Side-chain swaps in a minibinder for an HNH nuclease domain-containing protein

The starting design is a helical minibinder of 92 residues, modelled against a sequence from a Lachnospiraceae HNH nuclease domain-containing protein. All structures and binding outcomes here are computed rather than measured.

Target sequence: MKRRKRKENLKNLIWAKTNGICAKCGRAVEIDKRTIDHFIPKYHGGTDDIRNLIPLCKACNRAKSSRLMSIEECCPFLDEEYKIEIRKYVGRK

Starting design: QEEKGLSREEQKQAFRLMFRLVEGDSEEVEKEYDKIIKELRERPDNEDAWLFFIALAAIRRARKEERPEIFVDAITDMADEFSDIYEEVANE

Backbone model:
């Protein structure tokens, strides 16, 4: 129960990074159409670290798929503070 | 490492700041925001510190944008995640 509630809470909090807009396209996204994307996909060794979790709408998530992207391609609408932390996360690998 | 952990008192201070951010804007609240954000960012591997950071930043941004529905959402999500701490602060 708590772990499933944690997953739903986590999506809500990741989307709080942008107050409900897709980090890639900048459009407001209804709650049932919100997804979480891994900036470094798990296929490429990405983890569930909060820094690696990006609020994307379904269309942008599908377009990114498992590709590696630059921060400016993947999530231009994230505040700079979050982009800085993504760079730190990437540099630790 | 325990020095990288987020203490119960630090969690309470973050919740107090959330309520202060919702209530209004002041020089003292902005100084406290800067201090707490700096402390949370010193723990980049701590998931709880990240959740508090995200919620605080979202509330501050929502106040600037006059979107009070974000206040309730962010506080509710954090209260659900940290219910013991929330109840202690709410009963002050």
């Amino acid at each position: 129960m708590k772990r499933r509630k944690r997953k739903e809470n986590l999506k809500n909090l990741i989307w709080a990074k942008t107050n409900g807009i897709c980090a890639k396209c900048g459009r407001a996204v209804e709650i049932d159409k919100r997804t979480i994307d891994h900036f470094i996909p798990k296929y490429h060794g990405g983890t569930d670290d909060i820094r690696n979790l990006i609020p994307l709408c379904k269309a942008c998530n599908r377009a990114k798929s498992s590709r590696l992207m630059s921060i400016e391609e993947c999530c231009p609408f994230l505040d700079e503070e979050y982009k800085i932390e993504i760079r730190k996360y990437v540099g630790r690998k | 490492q325990e020095e990288k952990g987020l203490s119960r008192e630090e969690q309470k201070q973050a919740f107090r700041l959330m309520f202060r951010l919702v209530e209004g804007d002041s020089e003292e609240v902005e100084k406290e925001y800067d201090k707490i954000i700096k402390e949370l960012r010193e723990r980049p591997d701590n998931e709880d510190a990240w959740l508090f950071f995200i919620a605080l930043a979202a509330i501050r941004r929502a106040r600037k944008e006059e979107r009070p529905e974000i206040f309730v959402d962010a506080i509710t999500d954090m209260a659900d995640e940290f219910s013991d701490i929330y109840e202690e602060v709410a009963n002050e």

The binder sits on the target mainly through its third and fourth helices. Its Trp50, Leu51, Phe53, Ile54, Ala58 and Met78 cover a surface formed largely by target Leu13, Ala16, Lys17, Ile50 and Tyr82. Around this patch, binder Glu47, Asp48 and Glu81 pair with target Arg6, binder Asp45 with target Arg51 and Arg92, and binder Arg41 and Arg61 with target Glu85 and Asp79, respectively. Each variant is built on the best design so far and compared with it.

The first variant swaps binder Ile54 to Leu, and predicted binding is greatly reduced. Ile54, on the third helix, nestles against target Ala16, Lys17 and Tyr82, whereas the leucine variant cannot be placed reliably on the target. The two side chains are equal in size but branch at different carbons, which suggests that shape matters here as well as hydrophobicity. Ile54 stays.

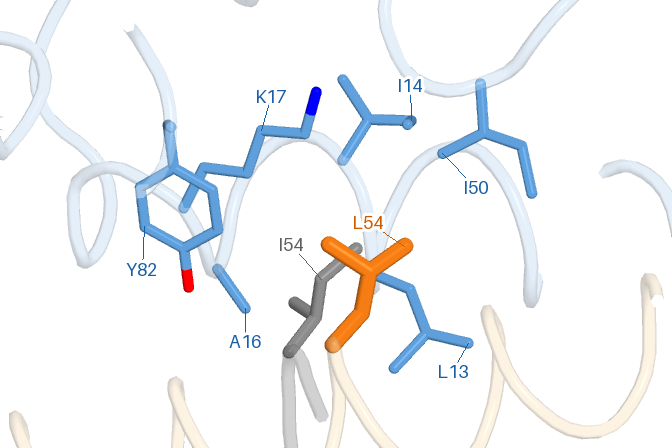
Binder Ile54 to Leu near target Ala16, Lys17 and Tyr82, with the old side chain in gray, the new one in orange and target residues in blue. In every panel, a dashed line is a polar contact in that particular model; the discussion ignores those that don't recur across predictions.

Next, binder Asp45 goes to Asn and Ala58 to Gly. The pair is predicted to diminish binding sharply and is dropped. In its loop, Asn45 lacks the charge that paired aspartate with target Arg51 and Arg92, though it also avoids a like-charge approach to target Asp49. Gly58 gives up the methyl group that met target Ala16 and may loosen the third helix. Binder Arg61 also loses its hydrogen bond to target Asn19, and binder Met78 leaves target Leu13. Either swap could be responsible.

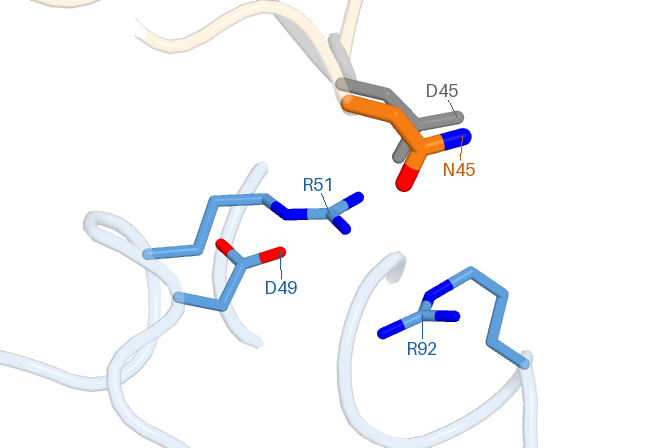
Binder Asp45 to Asn, with target Asp49, Arg51 and Arg92.

With binder Ala57 to Arg and Asp77 to Ser, predicted binding is improved. Ala57 only grazed target Tyr82, while arginine reaches from the third helix to lie against that ring and form salt bridges with target Asp79 and Glu81. On the fourth helix, Ser77 keeps the contact with target Leu13, adds one with Asn9 and hydrogen bonds to Asn12. A positive charge plausibly suits the acidic patch, and a small neutral group the spot beside a leucine, but their shares cannot be separated. Both are carried forward.

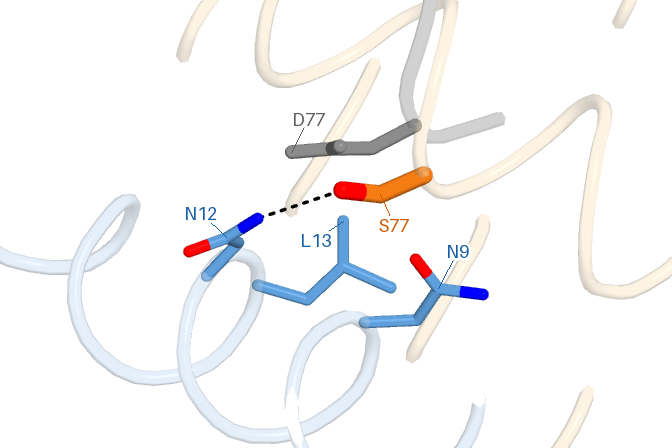
Binder Asp77 to Ser, with target Asn9, Asn12 and Leu13.

Four binder swaps come together: Glu2 to Pro, Asp45 to Glu, Ile54 to Thr and Glu81 to Leu. The set is predicted to be strongly deleterious and is discarded. No dependable complex emerges, so the new contacts are unknown. Glu2 had no lasting part in the interface, while Asp45 and Glu81 paired with target arginines. Threonine puts a hydroxyl where Ile54 offered only hydrocarbon, making it a suspect, although this variant cannot single it out.

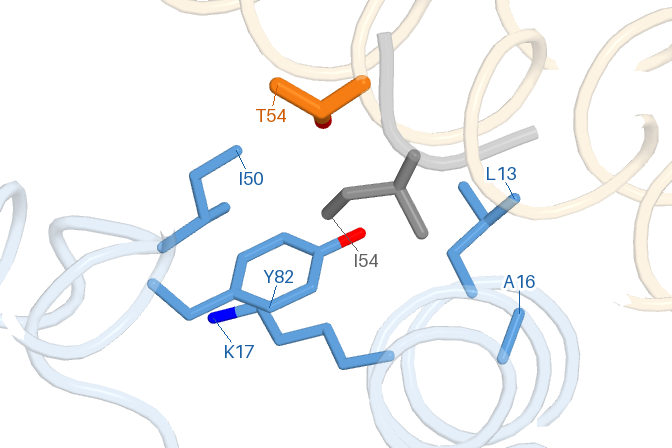
Binder Ile54 to Thr, with target Leu13, Ala16, Lys17 and Tyr82.

Swapping binder Ile70 to Met leaves predicted binding essentially unchanged. Both side chains rest against target Asn19 from the fourth helix, so this contact seems undemanding about shape. Elsewhere, the salt bridge from binder Glu81 to target Arg6 disappears with no evident net cost. The swap is not adopted.

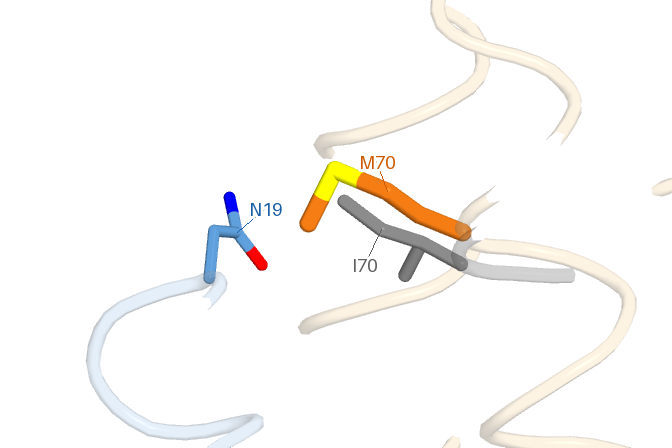
Binder Ile70 to Met, beside target Asn19.

Binder Ser77 to Gln and Glu81 to Asp, both on the fourth helix, are predicted to diminish binding greatly. Gln77 still touches target Asn9, Asn12 and Leu13, but lacks serine's hydrogen bond to Asn12. Asp81, a carbon shorter than glutamate, hydrogen bonds to target Asn9 and no longer reaches target Arg6. It may therefore bring a charge to the interface without a partner, though the change at 77 could matter as much. Neither is kept.

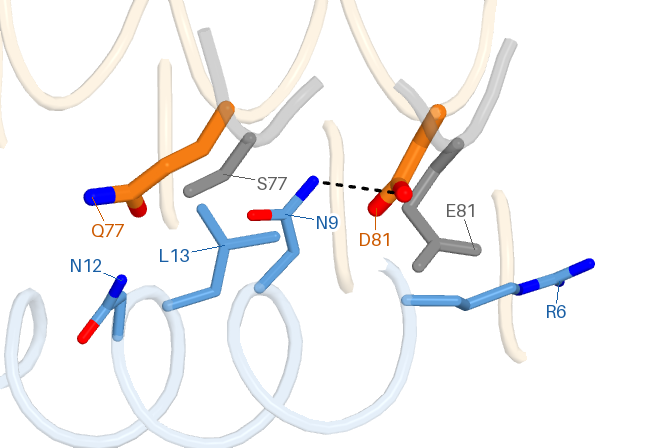
Binder Ser77 to Gln and Glu81 to Asp, with target Arg6, Asn9, Asn12 and Leu13.

When binder Met78 becomes Val, predicted binding is reduced. Valine still meets target Leu13, but neighboring binder Ser77 loses its hydrogen bond to target Asn12. A short, beta-branched residue is less suited to a helix than methionine and may shift how the fourth helix sits. Met78 remains.

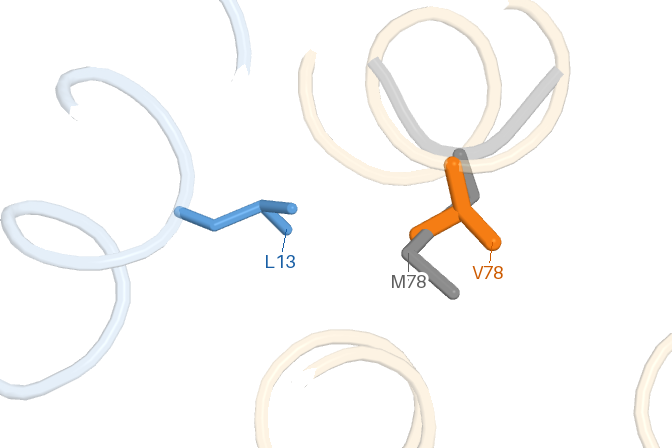
Binder Met78 to Val, beside target Leu13.

Another variant combines binder Pro44 to Gly, Phe53 to Leu, Ile54 to Asn and Ala55 to Val. Predicted binding is heavily reduced, and the binder finds no convincing placement. Previously, the Pro44 backbone hydrogen bonded to target Arg51, Phe53 lay against target Glu81 and Tyr82, and Ala55 skimmed target Leu13. A polar amide at 54 probably suits its largely nonpolar surroundings poorly, but a more flexible loop or the other helix swaps could contribute. All four are set aside.

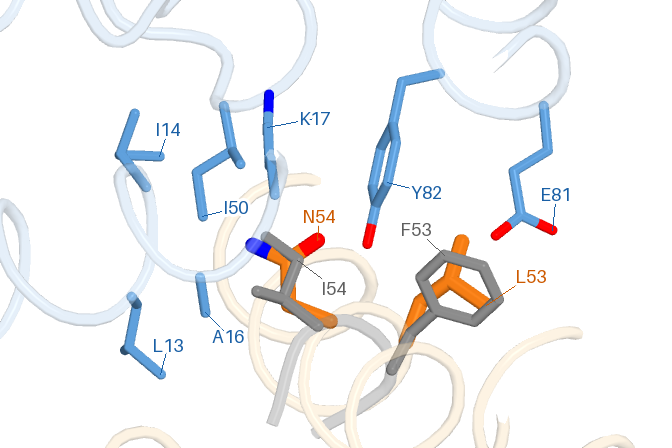
Binder Ile54 to Asn and Phe53 to Leu, with target Ala16, Lys17, Glu81 and Tyr82.

Changing binder Arg57 to His and Ala74 to Leu is predicted to be neutral. Histidine replaces the salt bridges to target Asp79 and Glu81 with hydrogen bonds and stays against target Tyr82. Leu74 extends from the fourth helix to target Ala16, where alanine had only brushed target Leu13. Binder Ala58 gains a backbone hydrogen bond with target Asn19, while binder Arg41 and Phe53 lose interactions with target Glu81, and Pro44 loses its bond to target Arg51. Gains and losses may cancel, and the best design so far stands.

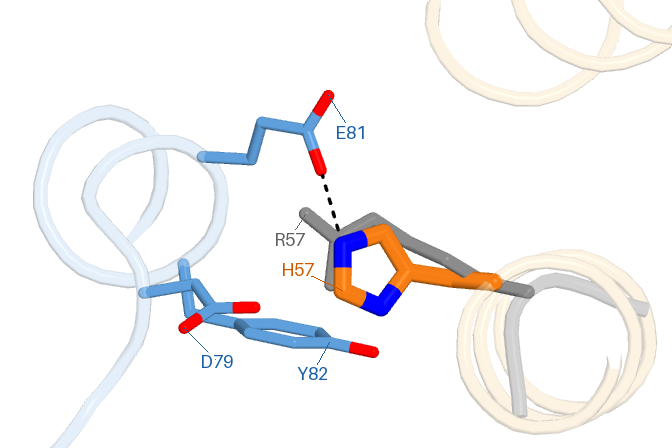
Binder Arg57 to His, with target Asp79, Glu81 and Tyr82.

On its own, binder Glu81 to Leu is predicted to boost binding. Glutamate offered a salt bridge to target Arg6 and a hydrogen bond to target Asn9, and leucine simply lies against both residues. Exposed polar interactions can be worth little once the cost of shedding water is paid, so covering the arginine's aliphatic stem may be the better trade. Binder Glu47 still supplies Arg6 with a countercharge. Leu81 is carried forward, a reminder that a swap from an unfavorable set can be useful alone.

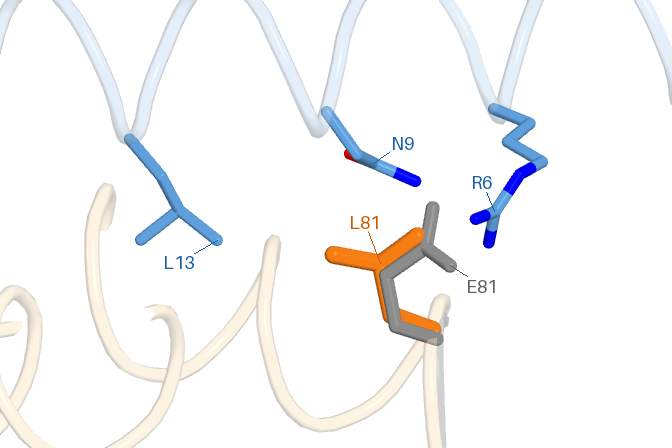
Binder Glu81 to Leu, with target Arg6, Asn9 and Leu13.

Binder Arg41 to Glu, Glu47 to Gly, Arg57 to Gln and Leu81 to Val are together predicted to be highly deleterious. The modelled complex is too uncertain to read. Arg41, on the second helix, and Arg57 had paired with the acidic patch of target Asp79, Glu81 and Glu85, so reversing one charge and removing the other likely spoils that match. Gly47 also removes a partner for target Arg6, and Val81 has less reach than leucine. None is retained.

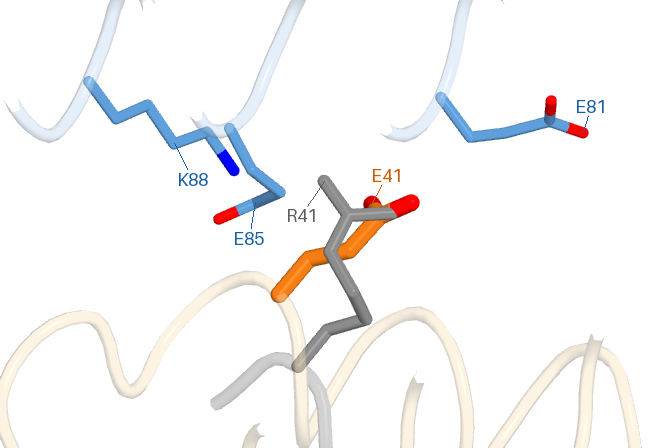
Binder Arg41 to Glu, with target Glu81, Glu85 and Lys88.

With binder Glu47 to Arg and Leu51 to Pro, predicted binding is sharply reduced. Glu47 paired with target Arg6 and touched target Ile50, but arginine holds no persistent contact, as might be expected from charge repulsion. Pro51 still meets target Leu13 and also touches Ile50, yet it lacks a backbone NH and may distort the third helix. Binder Pro44 and Asp45 both lose their bonds to target Arg51, and binder Ser77 leaves target Leu13. The pair is dropped.

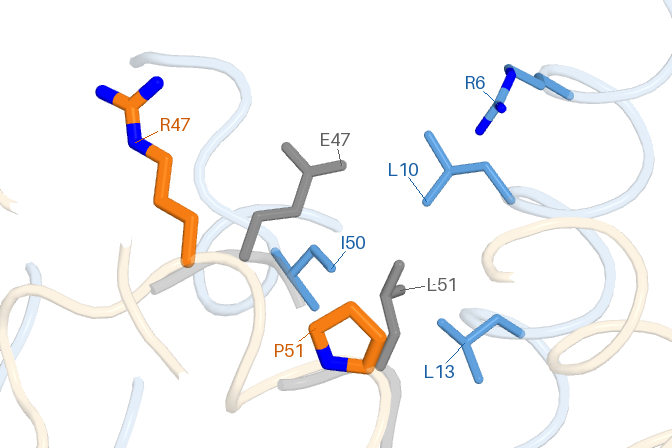
Binder Leu51 to Pro and Glu47 to Arg, with target Arg6, Leu10, Leu13 and Ile50.

The next set is binder Pro44 to Gly, Glu47 to Met, Ala55 to Ile and Ala58 to Leu. It is predicted to diminish binding severely, leaving no trustworthy binding mode, and is discarded. Methionine cannot replace the salt bridge to target Arg6, and glycine may loosen the loop beside target Arg51. Ala55 lay just within reach of target Leu13, and Ala58 of target Ala16 and Asn19, so larger residues might crowd the interface or the binder's own fold. The individual effects remain unresolved.

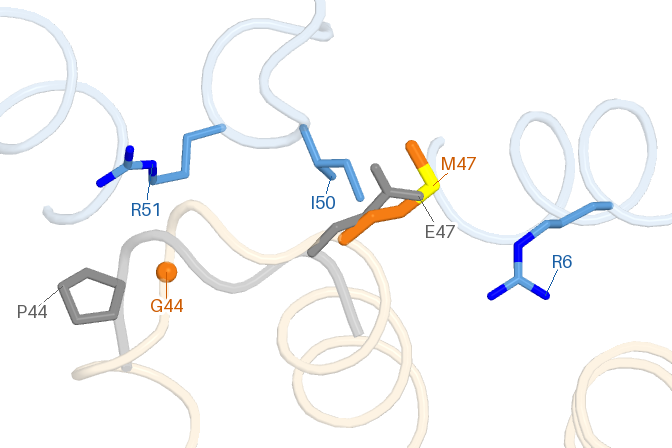
Binder Glu47 to Met and Pro44 to Gly, with target Arg6, Ile50 and Arg51.

Binder Trp50 to Gln, Phe53 to Lys, Ile70 to Arg and Thr76 to Ser are jointly predicted to be beneficial. Gln50 keeps tryptophan's contacts with target Ile50, Arg51 and Glu85 and adds a hydrogen bond to Glu85. Lys53 gives up the phenylalanine contact with target Tyr82 but forms salt bridges with target Glu81 and Glu85. Arg70 now only brushes target Asn19, and Ser76 comes just within reach of target Asn9.

Elsewhere, binder Pro44 meets target Lys88 and binder Arg57 hydrogen bonds to target Tyr82. Binder Arg41 loses both its salt bridge to target Glu85 and its like-charge approach to Lys88, and binder Leu51 leaves target Leu13. Polar side chains seem to suit this acidic edge better than aromatic rings, though no swap is isolated. All four are carried forward.

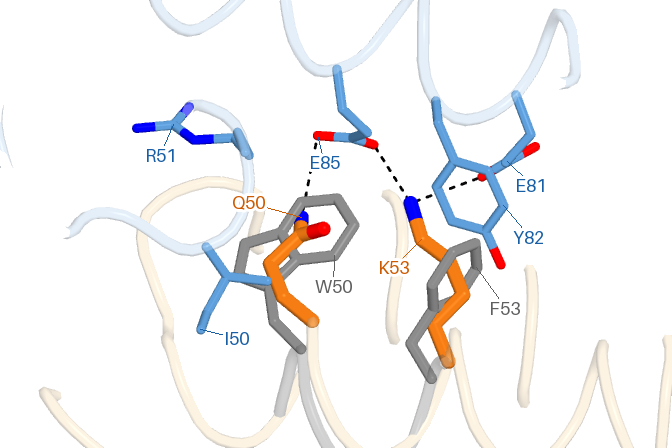
Binder Trp50 to Gln and Phe53 to Lys, with target Ile50, Arg51, Glu81, Tyr82 and Glu85.

For binder Tyr86 to Phe, predicted binding is about unchanged. Neither ring, on the fifth helix, engages the target consistently, which probably explains why the hydroxyl makes little difference. Tyr86 stays.

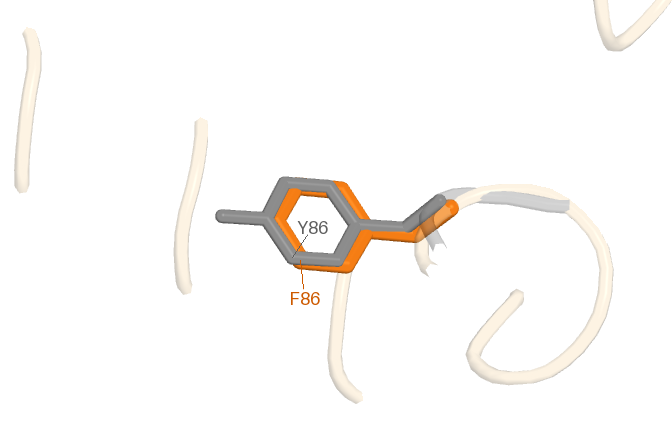
Binder Tyr86 to Phe, with no target residue near enough to be drawn.

Lengthening binder Asp45 to Glu is predicted to be neutral. The loop keeps its negative charge, but the salt bridge to target Arg51 fades to a glancing contact, while binder Leu51 regains target Leu13. That salt bridge thus appears dispensable in this setting. The swap is not adopted.

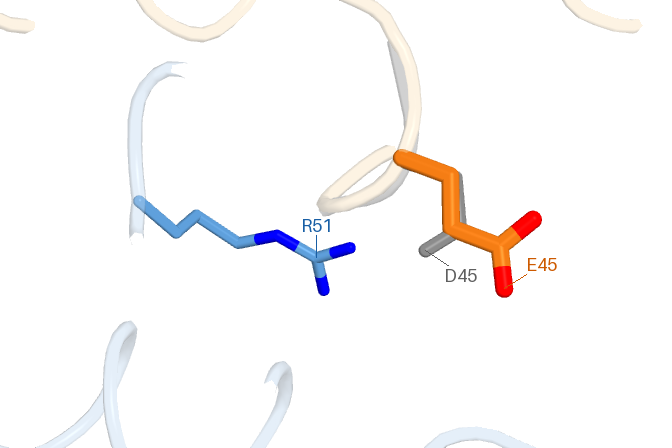
Binder Asp45 to Glu, beside target Arg51.

Binder Ile54 to Val with Ser83 to Leu is predicted to diminish binding. Valine, a carbon smaller, still touches target Leu13 and Lys17 but no longer reaches Ala16 or Tyr82. Leu83 adds a contact from the fifth helix to target Arg3. Binder Arg57 gains interactions with target Tyr82 and Glu85, but binder Gln50 loses its hydrogen bond to Glu85, and binder Arg41 and Pro44 also lose contacts. An underfilled site at 54 would fit the earlier variants, although Leu83 may contribute. Neither is kept.

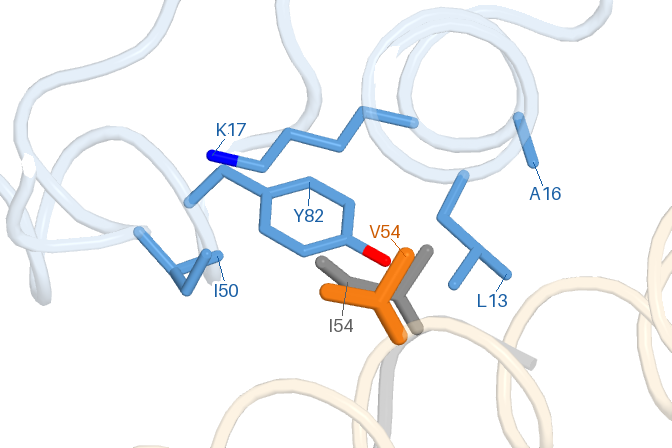
Binder Ile54 to Val, with target Leu13, Ala16, Lys17 and Tyr82.

The best design overall carries Trp50 to Gln, Phe53 to Lys, Ala57 to Arg, Ile70 to Arg, Thr76 to Ser, Asp77 to Ser and Glu81 to Leu. Its predicted binding is greatly improved over the start, and its interface is modelled with confidence.

Final design: QEEKGLSREEQKQAFRLMFRLVEGDSEEVEKEYDKIIKELRERPDNEDAQLFKIALRAIRRARKEERPERFVDAISSMADLFSDIYEEVANE

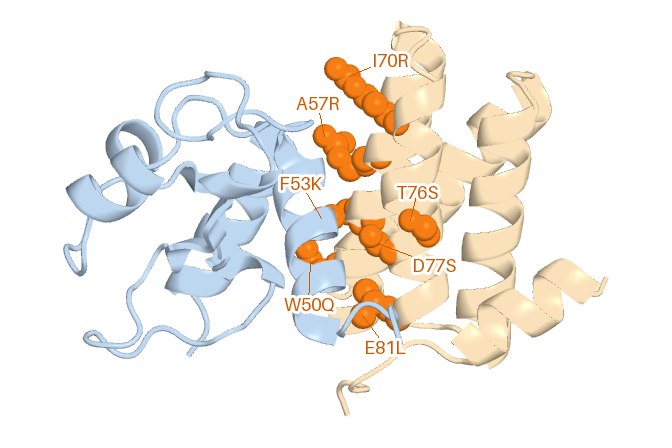
The final complex, with the target in pale blue, the binder in pale orange and side chains that differ from the start as orange spheres.

Against this target, the predictions favor a closely fitted nonpolar center. Binder Ile54 sits among target Leu13, Ala16, Lys17 and Tyr82, and every variant that replaces it has reduced predicted binding. Binder Met78 covers target Leu13, and binder Leu51 meets target Leu10 and Ile50. On one flank, the predictions favor positive or hydrogen-bonding side chains, with binder Arg41, Gln50, Lys53 and Arg57 facing target Asp79, Glu81 and Glu85. On the other, they favor an acid at binder 47 for target Arg6, a small serine at 77 for target Asn12, and leucine at 81 against target Arg6 and Asn9. Binder positions 70 and 86 appear more forgiving.

The predictions argue against reshaping binder position 54 or shortening Met78 to valine. With less certainty, since these swaps came in groups, they also disfavor reversing the charges at 41 and 47, putting glycine or proline in the third helix, and crowding 55 and 58 with bulky side chains.